A binder for this site faces a mixed chemical problem. The surface, on an Rrf2 family transcriptional regulator from Spirochaetota, sets leucines and tyrosines among lysines, aspartates and exposed amides. Covering its nonpolar patches means pushing water away from polar neighbors, which then need other partners.

The target sequence, possibly one domain of the protein: MKMKLSTRTRYGLRMLIALAKKFNQGPYQISEISRLEEISEKYLGQISIILRNNGIIESTRGSQGGFYLTKDPALLNLKDIVEILEGDISLVSCSDINGECNRTSQCVTKDIWEEVNNAIKSTLSKYTLQDIVDLSNTKDGEMFYI

The starting antibody Fv: VH: DVQLQESGPSLVKPSQTLSLTCSVTGDSITGGLWSWIRKFPGNRLEYMGYVSYLGFTYYNPSLKSRISITRDTSKNQYYLDLNSVTTEDTATYYCANLQNNYWGQGTLVTVSA VL: DIVLTQSPATLSVTPGNSVSLSCRASQSIRRMLHWYQQKSHESPRLLIKYADELASGIPSRFRGRGRGTRFRLSINSVETEDFGMYFCQQYQRRNYTFGGGTKLEIK

Structure prediction before any mutation:
């Protein structure tokens, strides 16, 4: 069980915020994202594979190449983004695996953690990537508050 | 099970402000595009804008100087204010959440003297 | 703004026959296009999302296809409840514009 977001999730979200700020302004070069966000090109490359495999971003080739979002950031739900980058959000493995745990259904602790998991997912589903961009354009929008 | 319902006046005089309320029931407001859309006589649809859960807005540039979309999460409602209306603003107004494809039934607002 | 041009404006068809409606975008919208049906005095009903995904509860006689700038909605063996207005809407970028609509009417 992990109680904090991974570096991949935090940096992946920063990459997506950068792409969202330039949505429909053409591809954003990985070297430029790396310089502005202070994340290595190698690590951004690793993150981009995950995001591209899940259809969140695409790439273009050539001297004018780079990455871009595949849809409007106002349509990208934060819960989905976090699940792509972090994996299934779960405090206990039993609640994550469709009841694969063979423990009795009377485990009160399991029910409590499922309730917490559902609250986390519900809260994340209230926000879009555009909301994070808009929040980051104010003083209170930095990812580490999430 | 989520329902959206428009409410407000059906008749507004030119130069006044058209004010509508969208009440959301059956679930809490979620992220996405809490939108207003209108249908003119002749069946032309126009996207007007949205408000987000955090209160950030987007407005159709053709309406930007006249439109305000706000929300009250404690009442699970969001609102349209359209200033300085003319007869060309006569339309059926819909509230909608485009991310989840929820639509209200629509309310006809006529602008006439 | 991205302009969506729907054609034809009106399409007359005998029930049982098949039809195809067109929506053209002024620039690439990839697959970010939805199709709606709107009958008199009703709100729009989502038929197809993302160009070719059938919305929940929509009969399989409806089929969407296309990408980029050219999109089509097909209705196989039109039924009497299918008559009404059909709109496309793009979701590629804000302002999320609609097409002018196609009226499907009985021949």
């Amino acid at each position: 069980m992990k109680m904090k977001l991974s570096t991949r999730t935090r940096y992946g979200l920063r990459m997506l915020i950068a792409l969202a700020k330039k949505f429909n302004q053409g591809p954003y070069q990985i070297s430029e994202i790396s310089r502005l966000e202070e994340i290595s090109e190698k690590y951004l490359g690793q993150i981009s594979i995950i995001l591209r495999n899940n259809g969140i971003i695409e790439s273009t080739r050539g001297s004018q190449g780079g990455f871009y979002l595949t849809k409007d950031p106002a349509l990208l739900n934060l819960k989905d983004i976090v699940e792509i980058l972090e994996g299934d959000i779960s405090l206990v493995s039993c609640s994550d695996i469709n009841g694969e745990c063979n423990r009795t259904s009377q485990c009160v602790t399991k029910d409590i953690w499922e309730e917490v998991n559902n609250a986390i997912k519900s809260t994340l589903s209230k926000y879009t990537l555009q909301d994070i961009v808009d929040l980051s354009n104010t003083k209170d929008g930095e990812m580490f508050y999430i | 099970d989520v329902q959206l319902q428009e409410s407000g006046p059906s008749l507004v005089k030119p130069s006044q402000t058209l004010s509508l309320t969208c009440s959301v029931t059956g679930d809490s407001i979620t992220g996405g595009l809490w939108s207003w859309i209108r249908k003119f006589p002749g069946n032309r649809l126009e996207y007007m804008g949205y408000v987000s859960y955090l209160g950030f807005t987007y407005y159709n540039p053709s309406l930007k100087s006249r439109i305000s979309i706000t929300r009250d999460t404690s009442k699970n409602q969001y609102y349209l204010d359209l200033n300085s209306v003319t007869t060309e603003d006569t339309a059926t107004y819909y509230c909608a959440n485009l991310q989840n494809n929820y639509w209200g039934q629509g309310t006809l607002v006529t602008v006439s003297a | 703004d991205i302009v969506l041009t729907q054609s034809p404006a009106t399409l007359s068809v005998t029930p049982g026959n098949s039809v195809s409606l067109s929506c053209r975008a002024s620039q690439s919208i990839r697959r970010m296009l939805h199709w709606y049906q709107q009958k008199s005095h009703e709100s729009p009903r989502l038929l197809i999302k993302y160009a070719d995904e059938l919305a929940s509860g929509i009969p399989s006689r409806f089929r969407g296809r296309g990408r980029g700038t050219r999109f089509r909605l097909s209705i196989n063996s039109v039924e009497t409840e299918d008559f009404g207005m059909y709109f496309c809407q793009q979701y590629q970028r804000r302002n999320y514009t609609f097409g002018g609509g196609t009226k499907l009417e009985i021949k």

Every structure, gain, loss and tie described here is computed rather than measured. Binder residues are marked VH or VL and numbered sequentially along each chain, and unmarked residues belong to the target. Each design is made from, and compared with, the best so far, called the parent sequence.

## Design 1: VH T30I

Problem: Does VH T30I, in CDR-H1, confer improved recognition of the target?

Solution: No, predicted recognition worsens sharply. VH T30 only grazes K126, yet with isoleucine the complex has no reliable pose. So faint a contact does not explain the loss, though trading a hydroxyl for more hydrocarbon may disturb the loop.

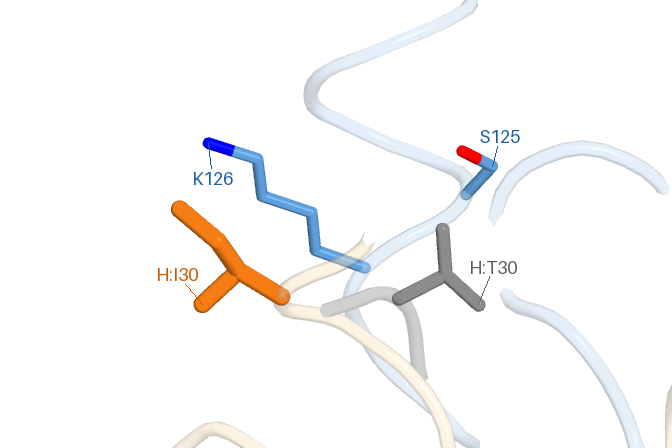
VH T30I on the parent's pose near S125 and K126, with the old side chain gray, the new one orange and target residues blue. Dashes in these pictures mark polar contacts in a single prediction; the text goes by what most predictions agree on, which may be fewer bonds.

## Design 2: VH Y53D

Problem: Does VH Y53D, in CDR-H2, leave the binding affinity intact?

Solution: No, predicted affinity drops steeply. The tyrosine hydrogen bonds to K126 and lies against both K126 and Y127, whereas the mutant cannot be placed with confidence. Aspartate could in principle pair with lysine, but it lacks the ring's surface and may be repelled by nearby D131.

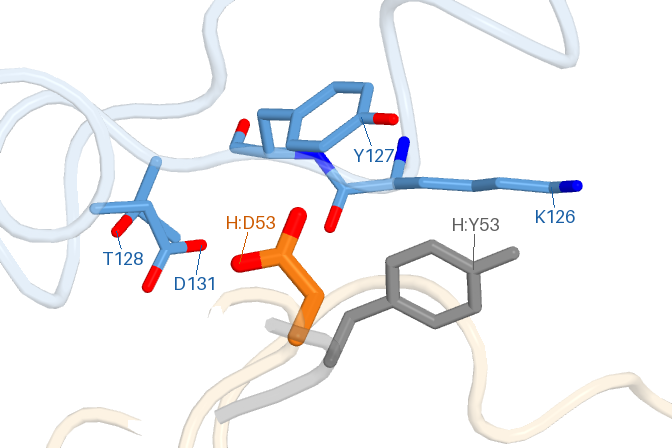
VH Y53D on the parent's pose, with K126, Y127, T128 and D131.

## Design 3: VH L54D

Problem: Does VH L54D, in CDR-H2, help or hurt?

Solution: It is predicted to hurt badly. The leucine rests on Y127, and with aspartate no dependable pose emerges. A carboxylate is costly to strip of water, and an aromatic ring beside acidic D131 probably offers little in return.

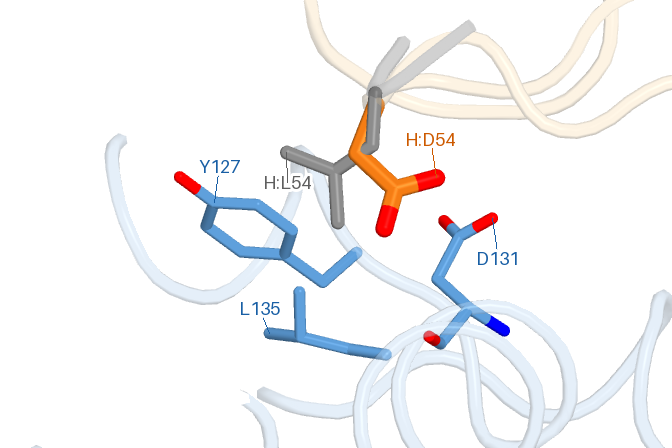
VH L54D on the parent's pose, with Y127, D131 and L135.

## Design 4: VH L33R

Problem: Does VH L33R, in CDR-H1, improve recognition?

Solution: No, modelled recognition is far worse. VH L33 sits against A74 and L75, and arginine leaves the binding mode uncertain. A long, charged side chain seems ill suited to this small nonpolar patch.

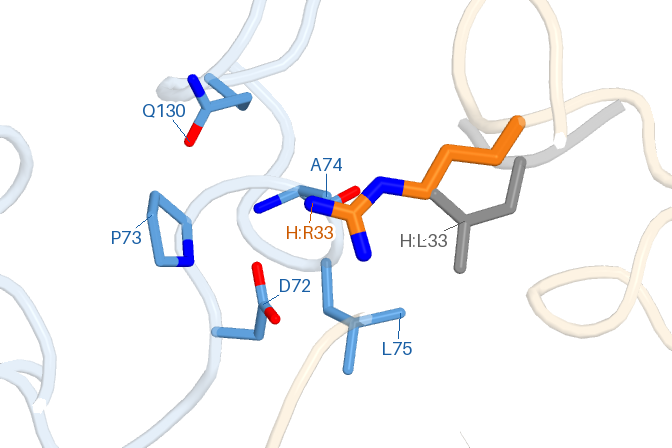
VH L33R on the parent's pose, with D72, A74, L75 and Q130.

## Design 5: VH Y53W

Problem: Does affinity survive VH Y53W?

Solution: No, computed affinity falls heavily. The tyrosine's contacts with K126 and Y127 give way to an unresolved pose. Aromatic character alone is evidently insufficient: the indole may be too wide, and it cannot reproduce the phenolic hydroxyl.

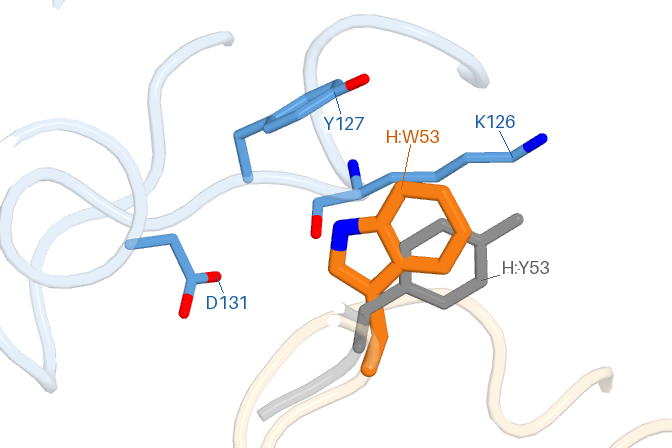
VH Y53W with K126, Y127 and D131.

## Design 6: VL M32N

Problem: Does VL M32N, in CDR-L1, help or hurt?

Solution: It helps, by prediction. Methionine leans on K71, while asparagine hydrogen bonds to the backbone of T70, and VL Y50 takes up the packing against K71. The short amide appears to satisfy a backbone group in the target's loop without leaving the lysine uncovered. This design becomes the parent sequence.

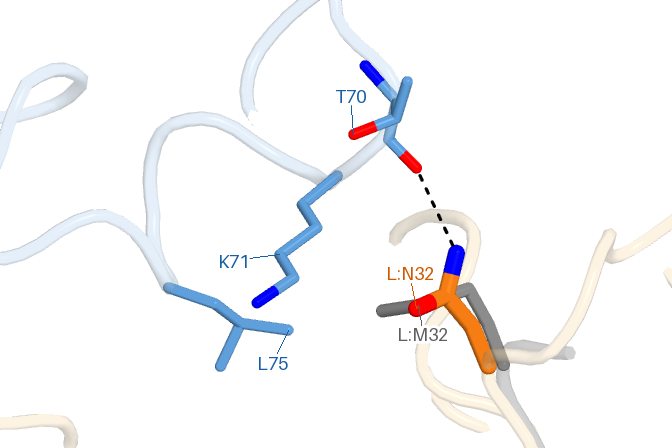
VL M32N with T70, K71 and L75.

## Design 7: VH L33Y

Problem: Does VH L33Y confer improved recognition?

Solution: No, predicted recognition worsens. In this parent the leucine touches A74. Tyrosine keeps that contact and reaches Q130, but VL R93 comes away from N24. Together with the arginine result, this suggests limited room, so that a larger side chain shifts the fit elsewhere.

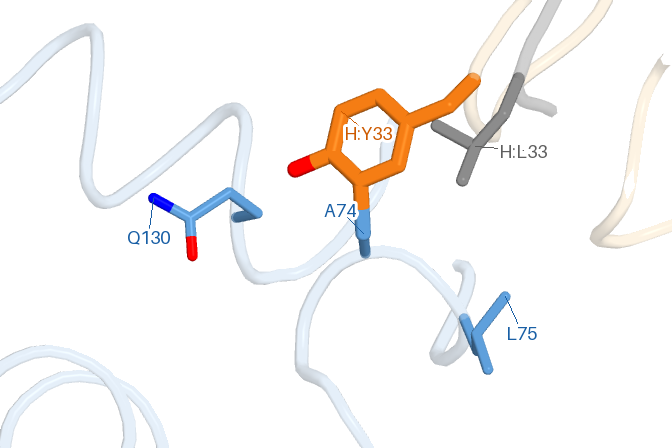
VH L33Y with A74, L75 and Q130.

## Design 8: VL N32T

Problem: Does VL N32T leave affinity intact?

Solution: No, expected affinity drops a long way. Asparagine bonds to the T70 backbone, while the threonine mutant has no trustworthy pose. Threonine is also polar, but it is shorter and branches next to the main chain, so it may reach neither T70 nor the K71 surface that methionine used.

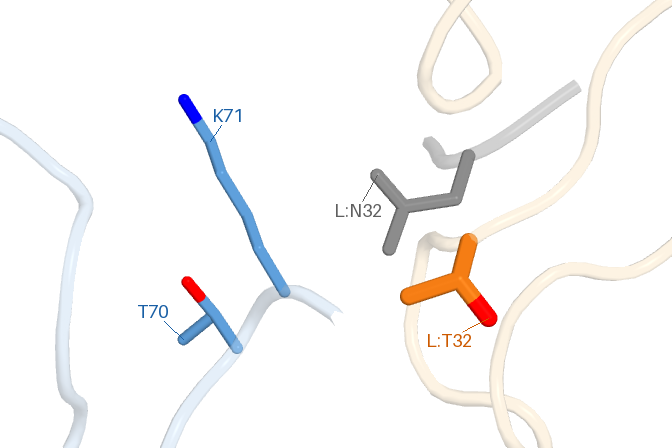
VL N32T with T70 and K71.

## Design 9: VH Q99I

Problem: Does VH Q99I, in CDR-H3, help or hurt?

Solution: The prediction is that it helps. Glutamine both touches L75 and hydrogen bonds to its backbone, and isoleucine keeps only the packing. Nonpolar contact with this leucine is apparently worth more than a hydrogen bond from a flexible amide. The mutation joins VL M32N in the parent sequence.

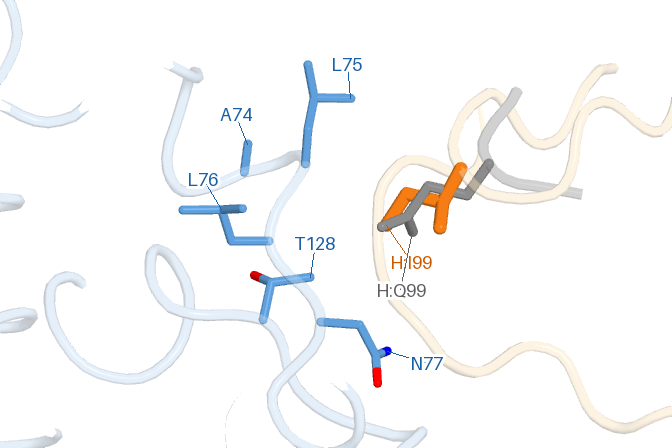
VH Q99I with A74, L75 and N77.

## Design 10: VH T30S and VL N32L

Problem: Do VH T30S and VL N32L together improve recognition?

Solution: No, computed recognition is much worse. In the parent, VH T30 packs against K126 and VL N32 bonds to the T70 backbone, but the double mutant cannot be reliably positioned. Serine removes a methyl group and leucine removes the side chain's capacity to hydrogen bond. Either or both could be responsible.

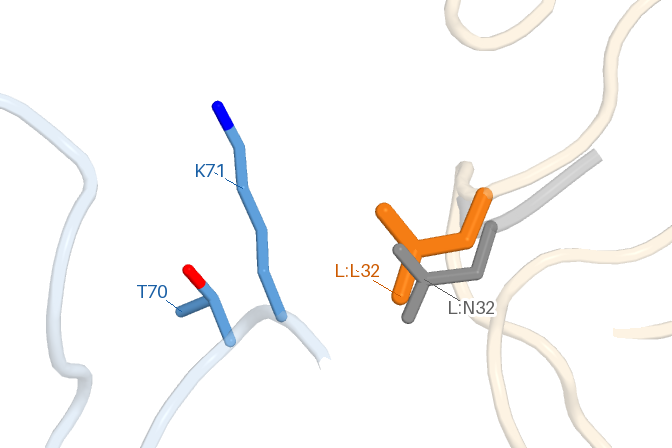
VL N32L with T70 and K71.

## Design 11: VH S52N

Problem: Does VH S52N, in CDR-H2, preserve affinity?

Solution: No, predicted affinity falls steeply. Serine and asparagine both hydrogen bond to D131, and the only contact lost is the packing of VL R94 against Q130. That hardly accounts for so large a drop. Perhaps only a small hydroxyl can make this bond without straining the loop.

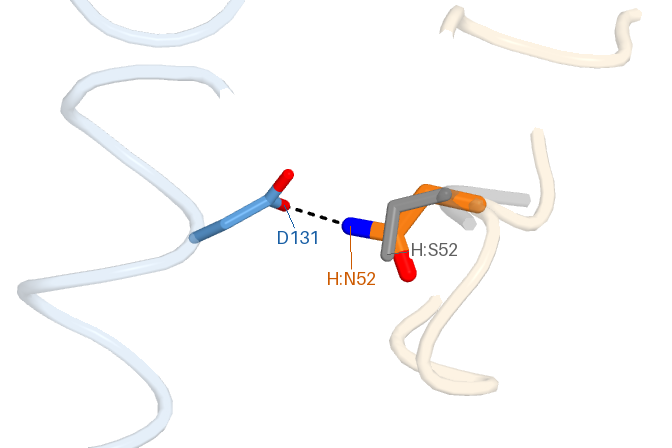
VH S52N with D131.

## Design 12: VL R30D

Problem: Does VL R30D, in CDR-L1, help or hurt?

Solution: It hurts in the model. Arginine lies against Y68, whereas aspartate merely brushes T70, and the backbone of VL Q92 loses its hydrogen bond to N24. A long cationic side chain suits an aromatic ring, and a short anion probably cannot replace it.

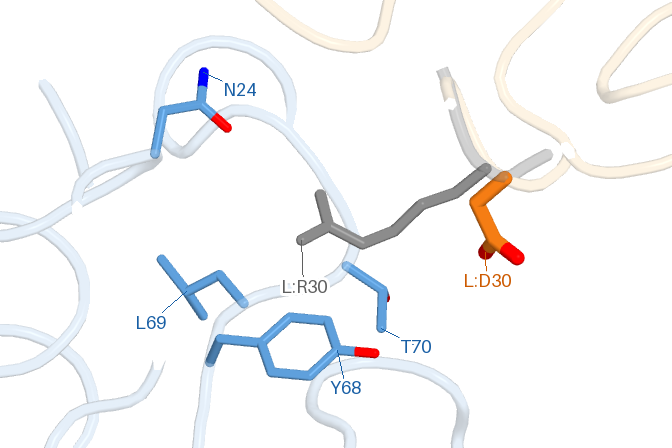
VL R30D with N24, Y68, L69 and T70.

## Design 13: VH G31R and VH F56V

Problem: Do VH G31R, in CDR-H1, and VH F56V, in CDR-H2, confer improved recognition?

Solution: No, predicted recognition deteriorates greatly. In the parent, VH G31 makes a backbone-to-backbone hydrogen bond with S125, and VH F56 covers D134 and L135. No convincing pose remains after the mutations. Arginine may obstruct the close backbone approach and valine may fall short of the helix, but their effects cannot be separated.

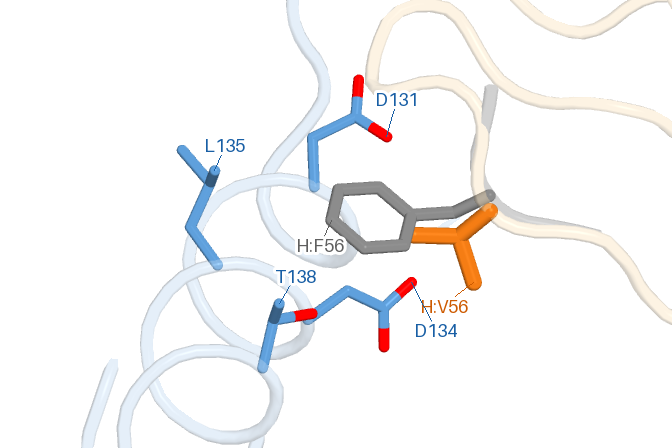
VH F56V on the parent's pose, with D131, D134, L135 and T138.

## Design 14: VH I29D and VL N95P

Problem: Do VH I29D, in CDR-H1, and VL N95P, in CDR-L3, leave affinity intact?

Solution: Predicted affinity actually increases. Neither original residue has a steady target contact. The aspartate just brushes S122 and S125, and the proline still has no stable contact. Elsewhere, VH G32 gains a backbone-to-backbone hydrogen bond with K126, while VL R94 stops packing against Q130.

The benefit may come through loop shape, with CDR-H1 resettling or proline stiffening CDR-L3, but neither mutation can be credited alone. Both enter the parent sequence.

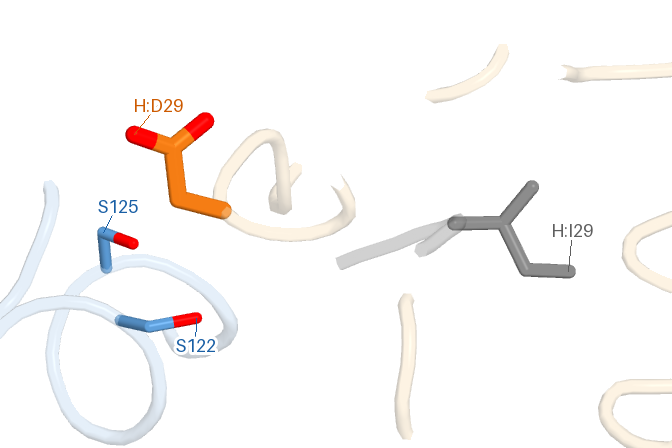
VH I29D near S122 and S125, with the parent laid onto the new pose.

## Design 15: VL N32H

Problem: Does VL N32H help or hurt?

Solution: It is expected to hurt. Histidine keeps the bond to the T70 backbone and adds packing on T70 and K71. VL R30 also gains a hydrogen bond to Y68, and VL R94 and VL Y96 gain packing on D72 and L75, respectively. However, VL Y50 leaves K71, and VL Q92 loses its hydrogen bonding to N24. The larger ring seems to rearrange the VL contacts at a net cost.

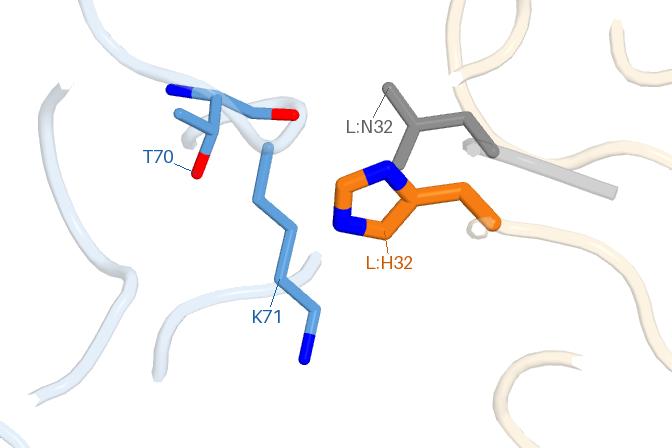
VL N32H with T70 and K71.

## Design 16: VH Y53A and VL R30F

Problem: Do VH Y53A and VL R30F together improve recognition?

Solution: No, modelled recognition worsens. Where tyrosine packed on K126 and Y127, alanine scarcely reaches K126. Phenylalanine maintains the arginine's contact with Y68, and VL Y96 gains L75, but the VL Q92 backbone bond to N24 disappears.

The blame cannot be divided between the mutations. A pose does survive with alanine, so the earlier aspartate and tryptophan may have added penalties of charge and bulk, although their parent was different.

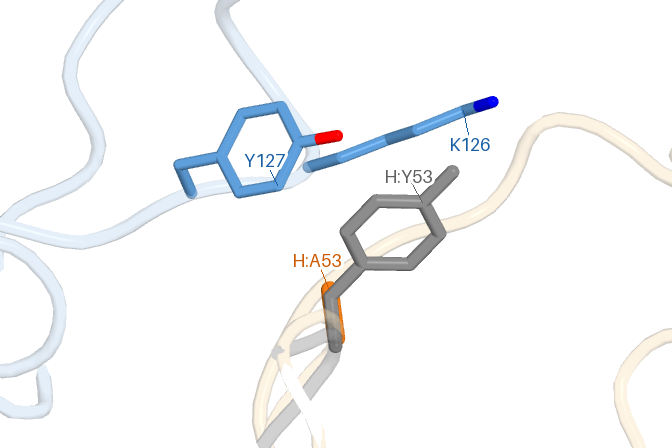
VH Y53A with K126 and Y127.

## Design 17: VH D29N

Problem: Does VH D29N leave affinity intact?

Solution: Yes, predicted affinity is about the same. Asparagine trades the faint contacts with S122 and S125 for packing on K126, and the VH G32 backbone bond to K126 is lost. Neither that bond nor the negative charge appears essential. The parent sequence keeps aspartate.

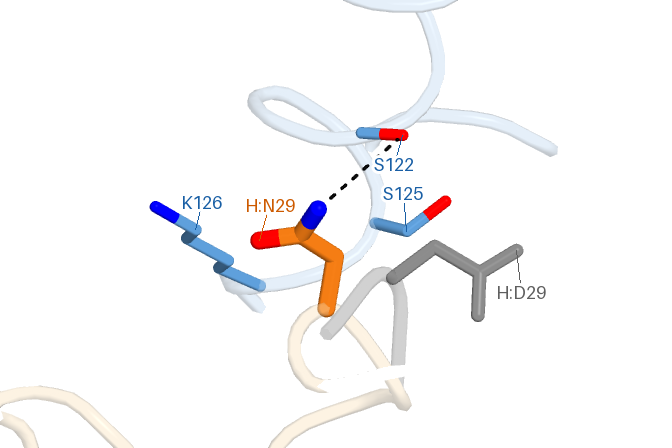
VH D29N with S122, S125 and K126.

## What the target asks of a binder

The best overall is design 14, which carries VH I29D, VH Q99I, VL M32N and VL N95P. It has a confidently modelled interface and is predicted to bind far better than the starting Fv.

Its sequence: VH: DVQLQESGPSLVKPSQTLSLTCSVTGDSDTGGLWSWIRKFPGNRLEYMGYVSYLGFTYYNPSLKSRISITRDTSKNQYYLDLNSVTTEDTATYYCANLINNYWGQGTLVTVSA VL: DIVLTQSPATLSVTPGNSVSLSCRASQSIRRNLHWYQQKSHESPRLLIKYADELASGIPSRFRGRGRGTRFRLSINSVETEDFGMYFCQQYQRRPYTFGGGTKLEIK

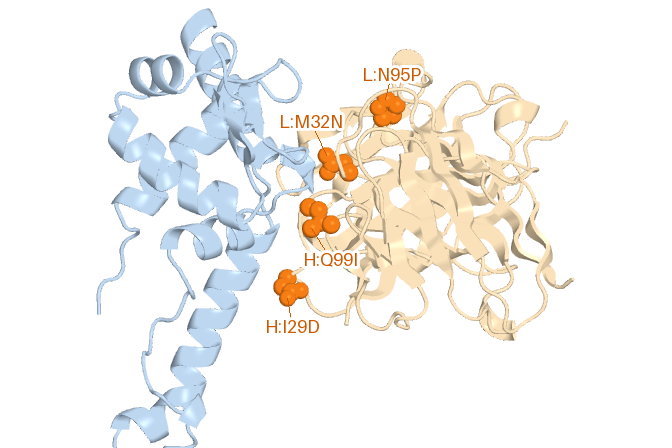
The final complex, with the target pale blue, the binder pale orange and the mutated side chains as orange spheres.

Along the helical face from K126 to L135, the predictions favor a closely fitted CDR-H2: a small hydroxyl at VH S52 for D131, tyrosine at VH Y53 for K126 and Y127, and a nonpolar VH L54 for Y127. VH F56 covers D134 and L135, though it is never tested alone. On A74 and L75 they favor moderately sized aliphatic side chains, VH L33 and VH I99, flanked by VH Y50 and VL Y91.

Around Y68 to D72, the favored arrangement is a short amide at VL N32 for the T70 backbone, with the long VL R30 on Y68 and VL Y50 on K71. VL R94 forms a salt bridge with D72, VL Y96 hydrogen bonds to it, and VL Q92 bonds to N24, although none of these three is tested by mutation.

The predictions argue against aspartate in place of VH Y53, VH L54 or VL R30, against extra bulk at VH T30, VH L33, VH S52 or VH Y53, and against threonine or histidine in place of VL N32. Keeping a hydrogen bond or adding contacts is no guarantee of a predicted gain, and side chains sized to their place fare best.